User: The target is a bacterial endonuclease.

Target sequence: MFHVYILESLKDKSQYVGFTQNLDLRLNYHNNKKVKSTKSKTPWKIIYTEKFDTRIEARSKEKYLKSATGRKFRKNLFRNSGD

Starting nanobody, numbered sequentially: QVQLVESGGGLVQAGGSLRLSCAASGRTDSLNFRAWFRRAPGKEREFVAAINWLQGYTYYTDSVKGRFTISRDHAKNTVSLQMNSLRPEDTAVYYCAASNTLSSRAENVQSWGQGTRVTVSA

A model of the two together, with the target as the first chain:
């Protein structure tokens, strides 16, 4: 099982897209500053998750979410949720 | 397949309290958000509160902040809504929701419960 996820920084609201086989472990890695690309903006909260049966499907979704079209999807999907 | 079952609705006088519960069953591992929506008579379903299942972050619509508390119980796979200082305008059918994203919009919800009625009398 593979999880595609989006994080939002509590520090500056920036977003990070990734995928993993273990969502809880990977989130702990991010928030314990063990991931170079995200450590400067900890802590992070999950704002999106999606499960896939295969790595190829998960990687495809991750690439989409990182694209220009995917950025528009993320903006439109996540509005008016409070903070 | 996810199934959500609400309970705890009823009739209460203004100023009173109620606690709603929502038990989830089935495959919930991809649905990291639980929420409560409500539908007042003649109105559309509106967002009330949400909780991030893994991390516990909570979100509330402005009209319920300070009065309602959403909480989770991992062992029972349940989400609850404690409603205090109830007002007549809180009268609605309350729906439990589960989704893969944090959103205040009903169209982004993956699974709905059947709803539980809350009536607040003056």
């Amino acid at each position: 099982m593979f999880h595609v996820y989006i994080l939002e920084s509590l520090k500056d609201k920036s977003q990070y897209v990734g995928f993993t086989q273990n969502l809880d472990l990977r989130l702990n890695y991010h928030n314990n500053k063990k991931v170079k690309s995200t450590k400067s903006k900890t802590p992070w909260k999950i704002i999106y998750t999606e499960k896939f049966d295969t790595r190829i499907e998960a990687r495809s979704k991750e690439k989409y979410l990182k694209s220009a079209t995917g950025r528009k999807f993320r903006k439109n999907l996540f509005r008016n949720s409070g903070d | 397949q996810v199934q959500l079952v609400e309970s705890g609705g009823g009739l209460v006088q203004a100023g009173g309290s109620l606690r709603l519960s929502c038990a989830a069953s089935g495959r919930t591992d991809s649905l990291n958000f639980r929420a409560w929506f409500r539908r007042a008579p003649g109105k559309e379903r509106e967002f009330v509160a949400a909780i991030n299942w893994l991390q516990g972050y909570t979100y509330y619509t402005d009209s319920v902040k300070g009065r309602f508390t959403i909480s989770r119980d991992h062992a029972k796979n349940t989400v609850s809504l404690q409603m205090n200082s109830l007002r007549p305008e809180d009268t609605a059918v309350y729906y439990c929701a589960a989704s893969n994203t944090l959103s205040s919009r009903a169209e982004n919800v993956q699974s709905w419960g059947q709803g539980t009625r809350v009536t607040v009398s003056a």

Model: All structures and binding changes here are computed predictions, not observations.

User: Does changing the binder with Y59W and R105H favour binding or disfavour it?

Model: Neither, the prediction suggests, so the starting sequence remains the working design. W59 trades a hydrogen bond to target K45 for packing against K45 and F78. H105 removes a positive charge near target R79 but makes little contact itself.

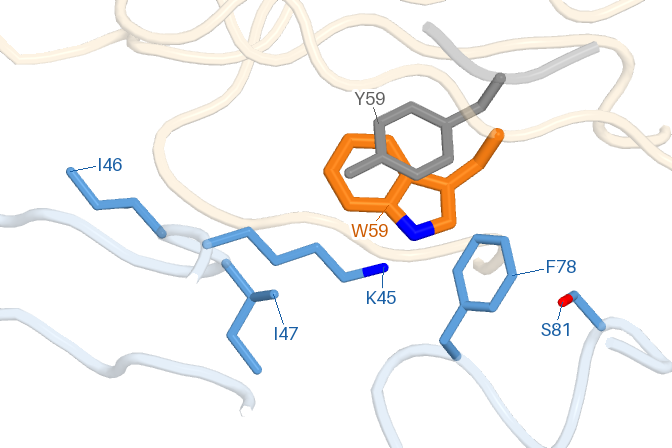
Y59W near target K45, I47 and F78, with the old side chain gray, the new orange and target residues blue. Only one of the repeated predictions is pictured each time, with dashes for its possible hydrogen bonds; a bond that most other predictions lack is treated as absent in the text.

User: Is binding better after N100Y and S104A, or not?

Model: It's predicted to be worse. In CDR3, Y100 keeps the backbone pairing with target T49, but hydrogen bonds from the two old side chains to the target's T49 and N80 backbones give way to packing, which may be a poor exchange.

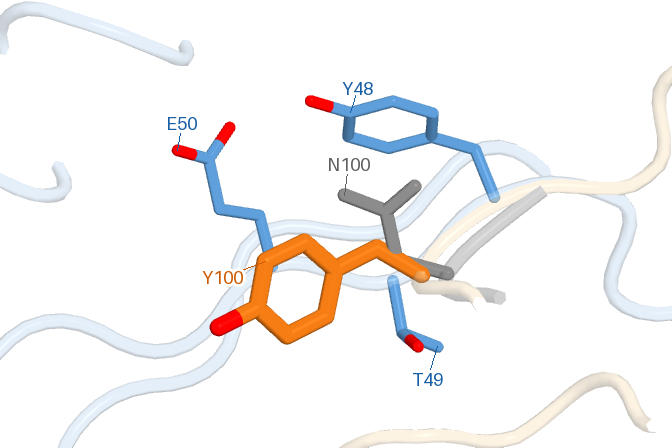
N100Y beside target Y48, T49 and E50.

User: Is L102V bad news for binding?

Model: No, good news: predicted binding rises, and this mutant becomes the working design. V102 keeps the backbone pairing with target I47 and rests against I47 and F78 instead of S81. Valine suits extended strands and probably fits this hydrophobic patch better. Binder S103 also gains a hydrogen bond to target L77's backbone.

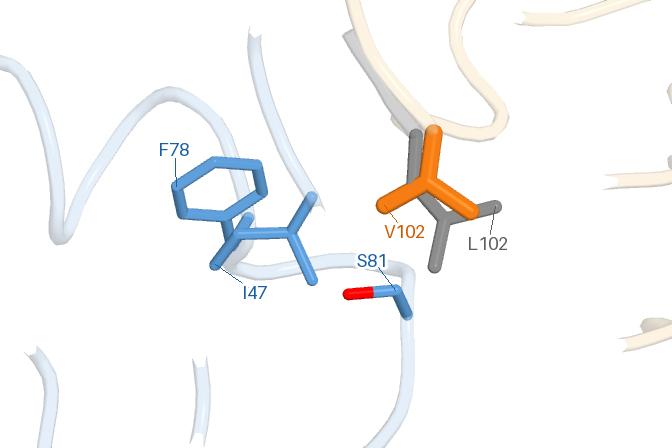
L102V with target I47, F78 and S81.

User: How's binding affected by F33V with Y59F?

Model: Very negatively, by prediction. Valine replaces the CDR1 ring that lies against target I46 and I47, and F59 lacks the hydroxyl for hydrogen bonding to target K45. The mutant cannot be placed reliably on the target, so its new contacts are unknown.

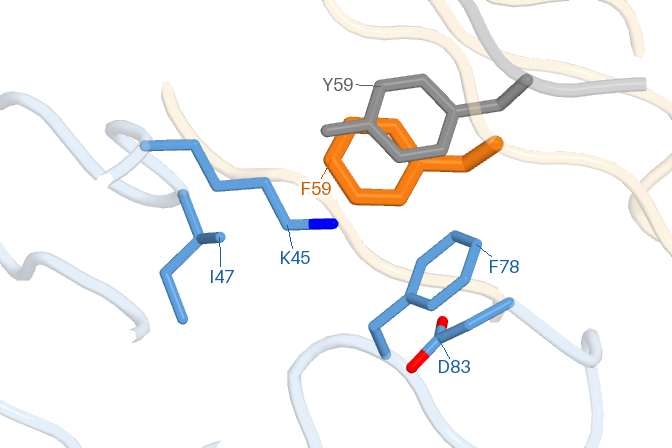
Y59F near target K45, I47, F78 and D83.

User: Do S104R and R105Q impair binding to the target?

Model: No, they improve predicted binding, and both join the working design. Where serine only grazes the target, R104 forms a salt bridge with its D83. Q105 replaces likely repulsion from target R79 with a hydrogen bond, and bonds to the L77 and R79 backbones as well as N76's. Binder E107 also pairs with R79. Better charge matching plausibly explains the gain.

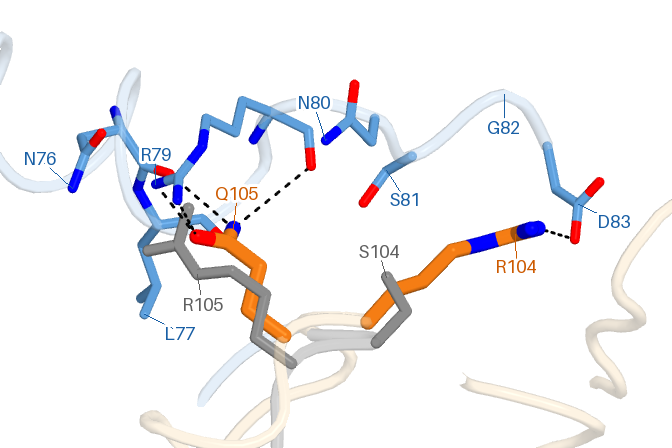
S104R and R105Q with target N76, L77, R79 and D83.

User: Do S103M and Q105E favour binding or disfavour it?

Model: They disfavour it in the model. Both positions lose steady contact, including hydrogen bonds to target N76, L77 and R79. Neither new side chain can donate a hydrogen bond, which the backbone carbonyls at this helix end probably require.

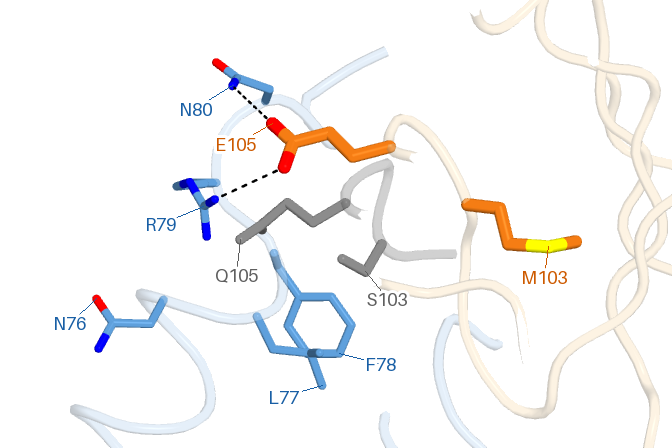
S103M and Q105E near target N76, L77 and R79.

User: Is binding better after N108K, or not?

Model: No, it's computed to be worse. Binder N108 leans on target L77, whereas lysine finds no lasting partner. Binder S103 also loses packing against L77, and Q105 loses hydrogen bonds to target L77 and R79, suggesting that N108 helps seat CDR3.

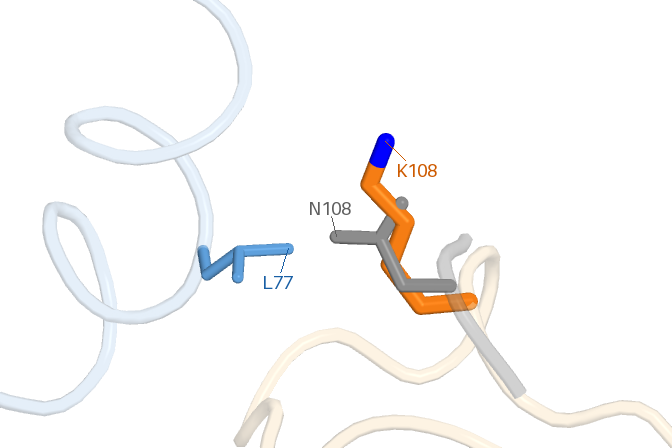
N108K beside target L77.

User: Are N32H and W53L bad news for binding?

Model: No, modelled binding rises, and the working design takes both. H32 in CDR1 adds a hydrogen bond to its packing against target T49, while binder F33 and R104 gain contact with target Y48 and S81, respectively. Position 53 in CDR2 has no stable contact before or after, but could act indirectly, so the credit cannot be divided.

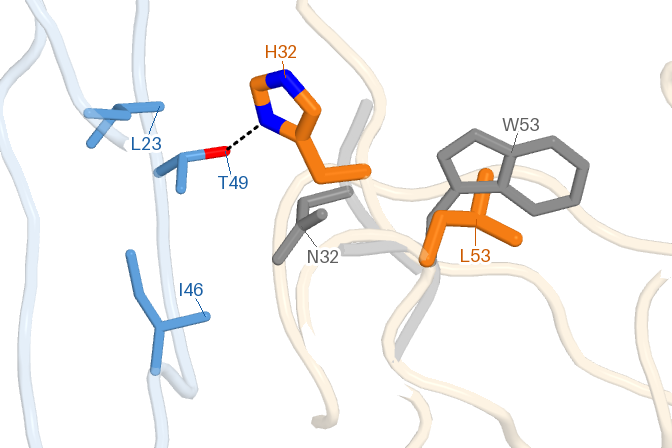
N32H and W53L with target L23, I46 and T49.

User: How's binding affected by F33H and L54E?

Model: Predicted binding falls sharply. H33 gains a hydrogen bond to target I46's backbone but loses Y48. E54 gives up packing against I46 and sits near target D24, another acid. Poorer hydrophobic cover and charge repulsion may both contribute.

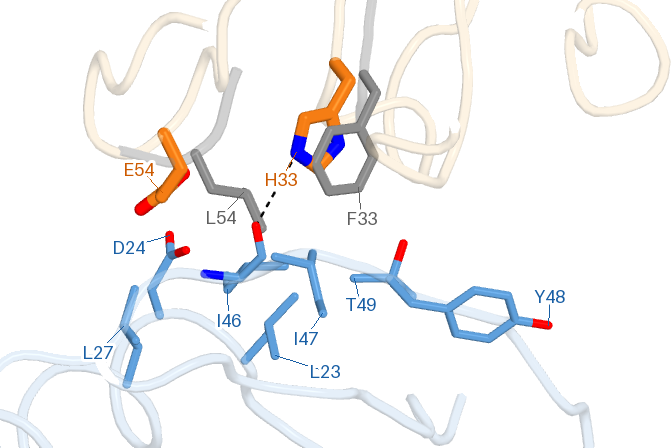
F33H and L54E near target D24, I46, I47 and Y48.

User: Do Y57D and R104L impair binding?

Model: Yes, severely, in the prediction. The Y57 ring in CDR2 lies against target L10 and K45, while the short aspartate only brushes K45. L104 loses arginine's contacts with target S81 and D83, and binder F33 and T101 slip off target Y48, so the disturbance seems to spread.

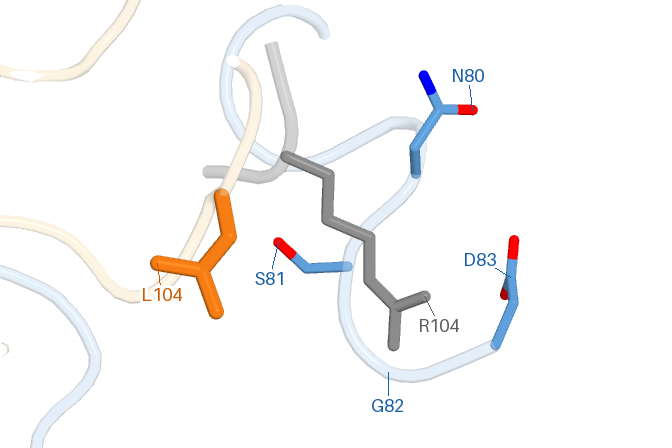
R104L near target N80, S81 and D83.

User: Do F33Y and Y57I favour binding or disfavour it?

Model: They strongly disfavour it, the model says. Y33 gains hydrogen bonds to the target backbone from I46 to Y48 but stops packing against Y48. I57 keeps target K45 and loses L10, and binder H32 loses its hydrogen bond to target T49. The new bonds apparently cannot cover these losses.

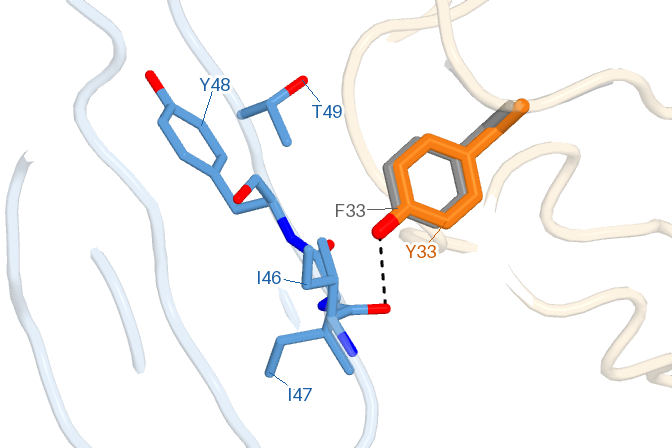
F33Y beside target I46, I47, Y48 and T49.

User: Is binding better after F33Y with N52M, or not?

Model: It's predicted to be much worse. Y33 again bonds to the target backbone, but now packs only against I47. M52 swaps asparagine's hydrogen bond to target I46's backbone for nonpolar contact, and binder N100 loses a bond to target T49. Tyrosine at 33 is a recurring suspect, though it is not tested alone.

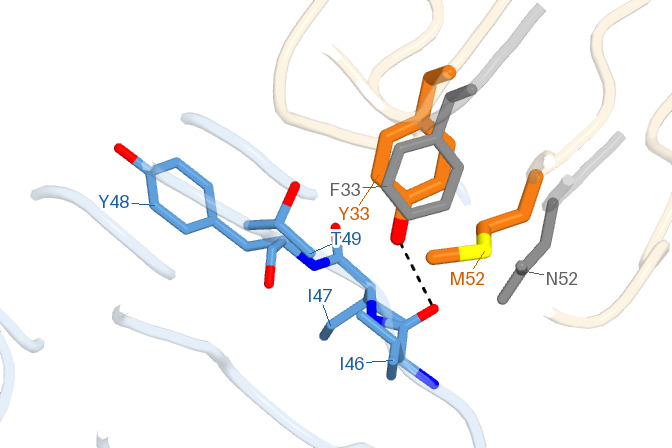
F33Y and N52M with target I46, I47, Y48 and T49.

User: Is R104Q bad news for binding?

Model: No, the prediction is about neutral, and the working design keeps R104. Glutamine still touches target S81 but loses the salt bridge to D83. That bridge therefore seems dispensable, perhaps because the target's chain end is exposed to water.

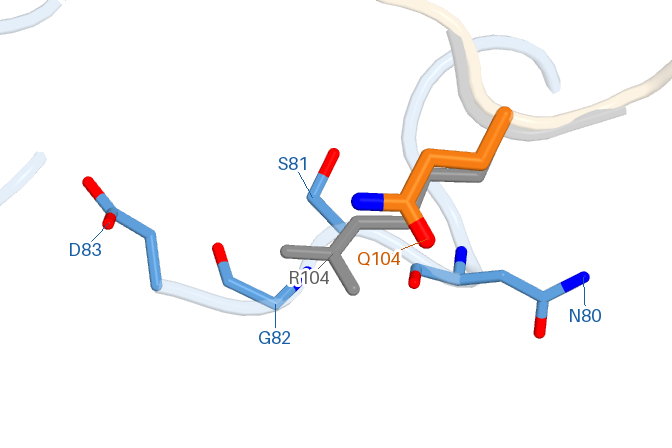
R104Q near target N80, S81 and D83.

User: How's binding affected by E107W?

Model: Negatively, as modelled. The salt bridge to target R79 disappears and tryptophan makes no steady contact in return. Packing loosens elsewhere too, including binder V102 against target F78. An acid seems a better partner for this arginine than a bulky ring.

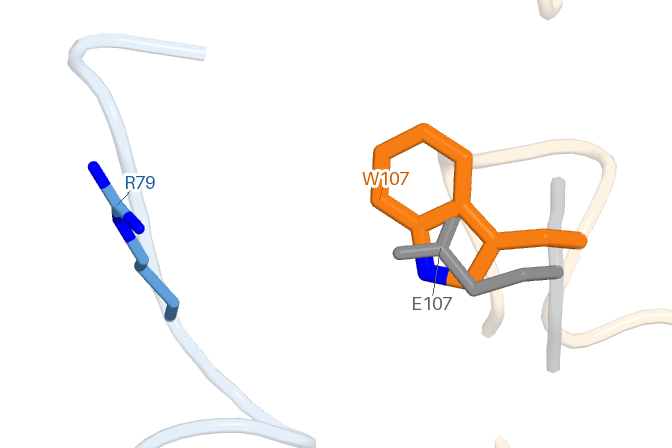
E107W beside target R79.

User: Does S103I impair binding?

Model: Yes, predicted binding is impaired. Serine touches target L77 and hydrogen bonds to its backbone, while isoleucine does neither. Binder Q105 also exchanges its bond to target N76 for one to N80. A small hydrogen bond donor probably fits position 103 better.

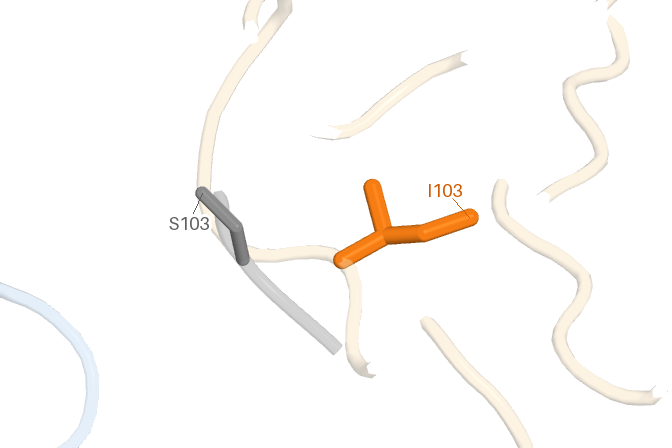
S103I with the old binder overlaid on the new pose, and no target residue near enough to draw.

User: Do F33Q and L54I favour binding or disfavour it?

Model: They are predicted to disfavour it heavily. Phenylalanine covers target I46, I47 and Y48, but Q33 only skims I46. I54 touches I46 as leucine does, so the lost ring is the likelier cause, though the changes come together.

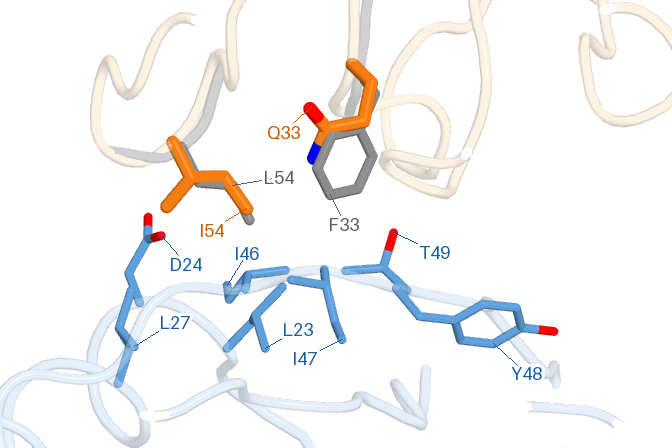
F33Q and L54I near target L23, I46, I47 and Y48.

User: Is binding better after S103D and R104F, or not?

Model: No, computed binding is far worse. D103 still touches target L77 but loses the backbone hydrogen bond, plausibly because aspartate cannot donate one. F104 lets go of target S81 and D83, and binder F33 and T101 lose target Y48.

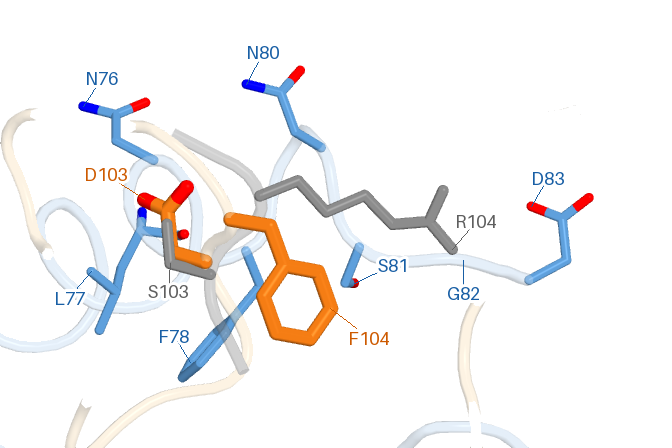
S103D and R104F with target L77, S81 and D83.

User: Which design comes out best overall?

Model: The working design carrying N32H, W53L, L102V, S104R and R105Q. It is predicted to bind far better than the start, with a confidently modelled interface.

Final sequence: QVQLVESGGGLVQAGGSLRLSCAASGRTDSLHFRAWFRRAPGKEREFVAAINLLQGYTYYTDSVKGRFTISRDHAKNTVSLQMNSLRPEDTAVYYCAASNTVSRQAENVQSWGQGTRVTVSA

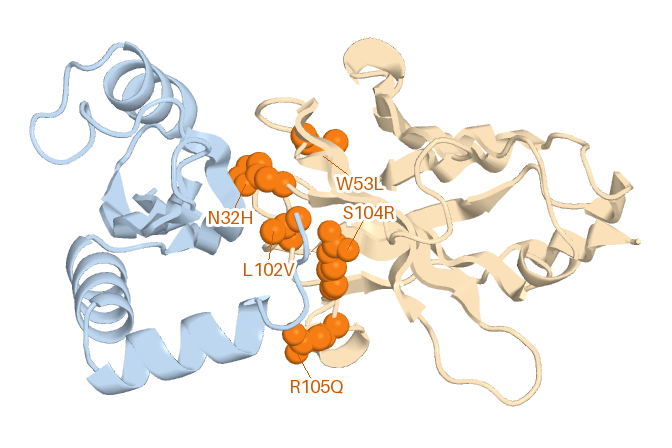
The final complex, with the target pale blue, the binder pale orange and side chains that differ from the start as orange spheres.

User: What does this target want from a binder?

Model: The predictions favour backbone pairing with the target strand at I47 and T49, supplied by binder N100 and V102, with valine preferred over leucine. Around that strand they favour phenylalanine at binder 33 over target I46 to Y48, and tyrosine at binder 57 against target L10 and K45. Binder L54 adds hydrophobic contact, and H32, N52 and Q55 add hydrogen bonds. Apart from valine, these preferences rest on paired changes, and Q55 is never varied.

Near target N76 to R79, the predictions favour polar binder residues: the donors S103 and Q105, the acid E107, and N108 against target L77. Binder 104 accepts arginine or glutamine. They argue against replacing the binder's rings at 33 and 57, putting acids at 54, 103 or 105, adding hydrophobic bulk at 103 or 107, or placing lysine at 108.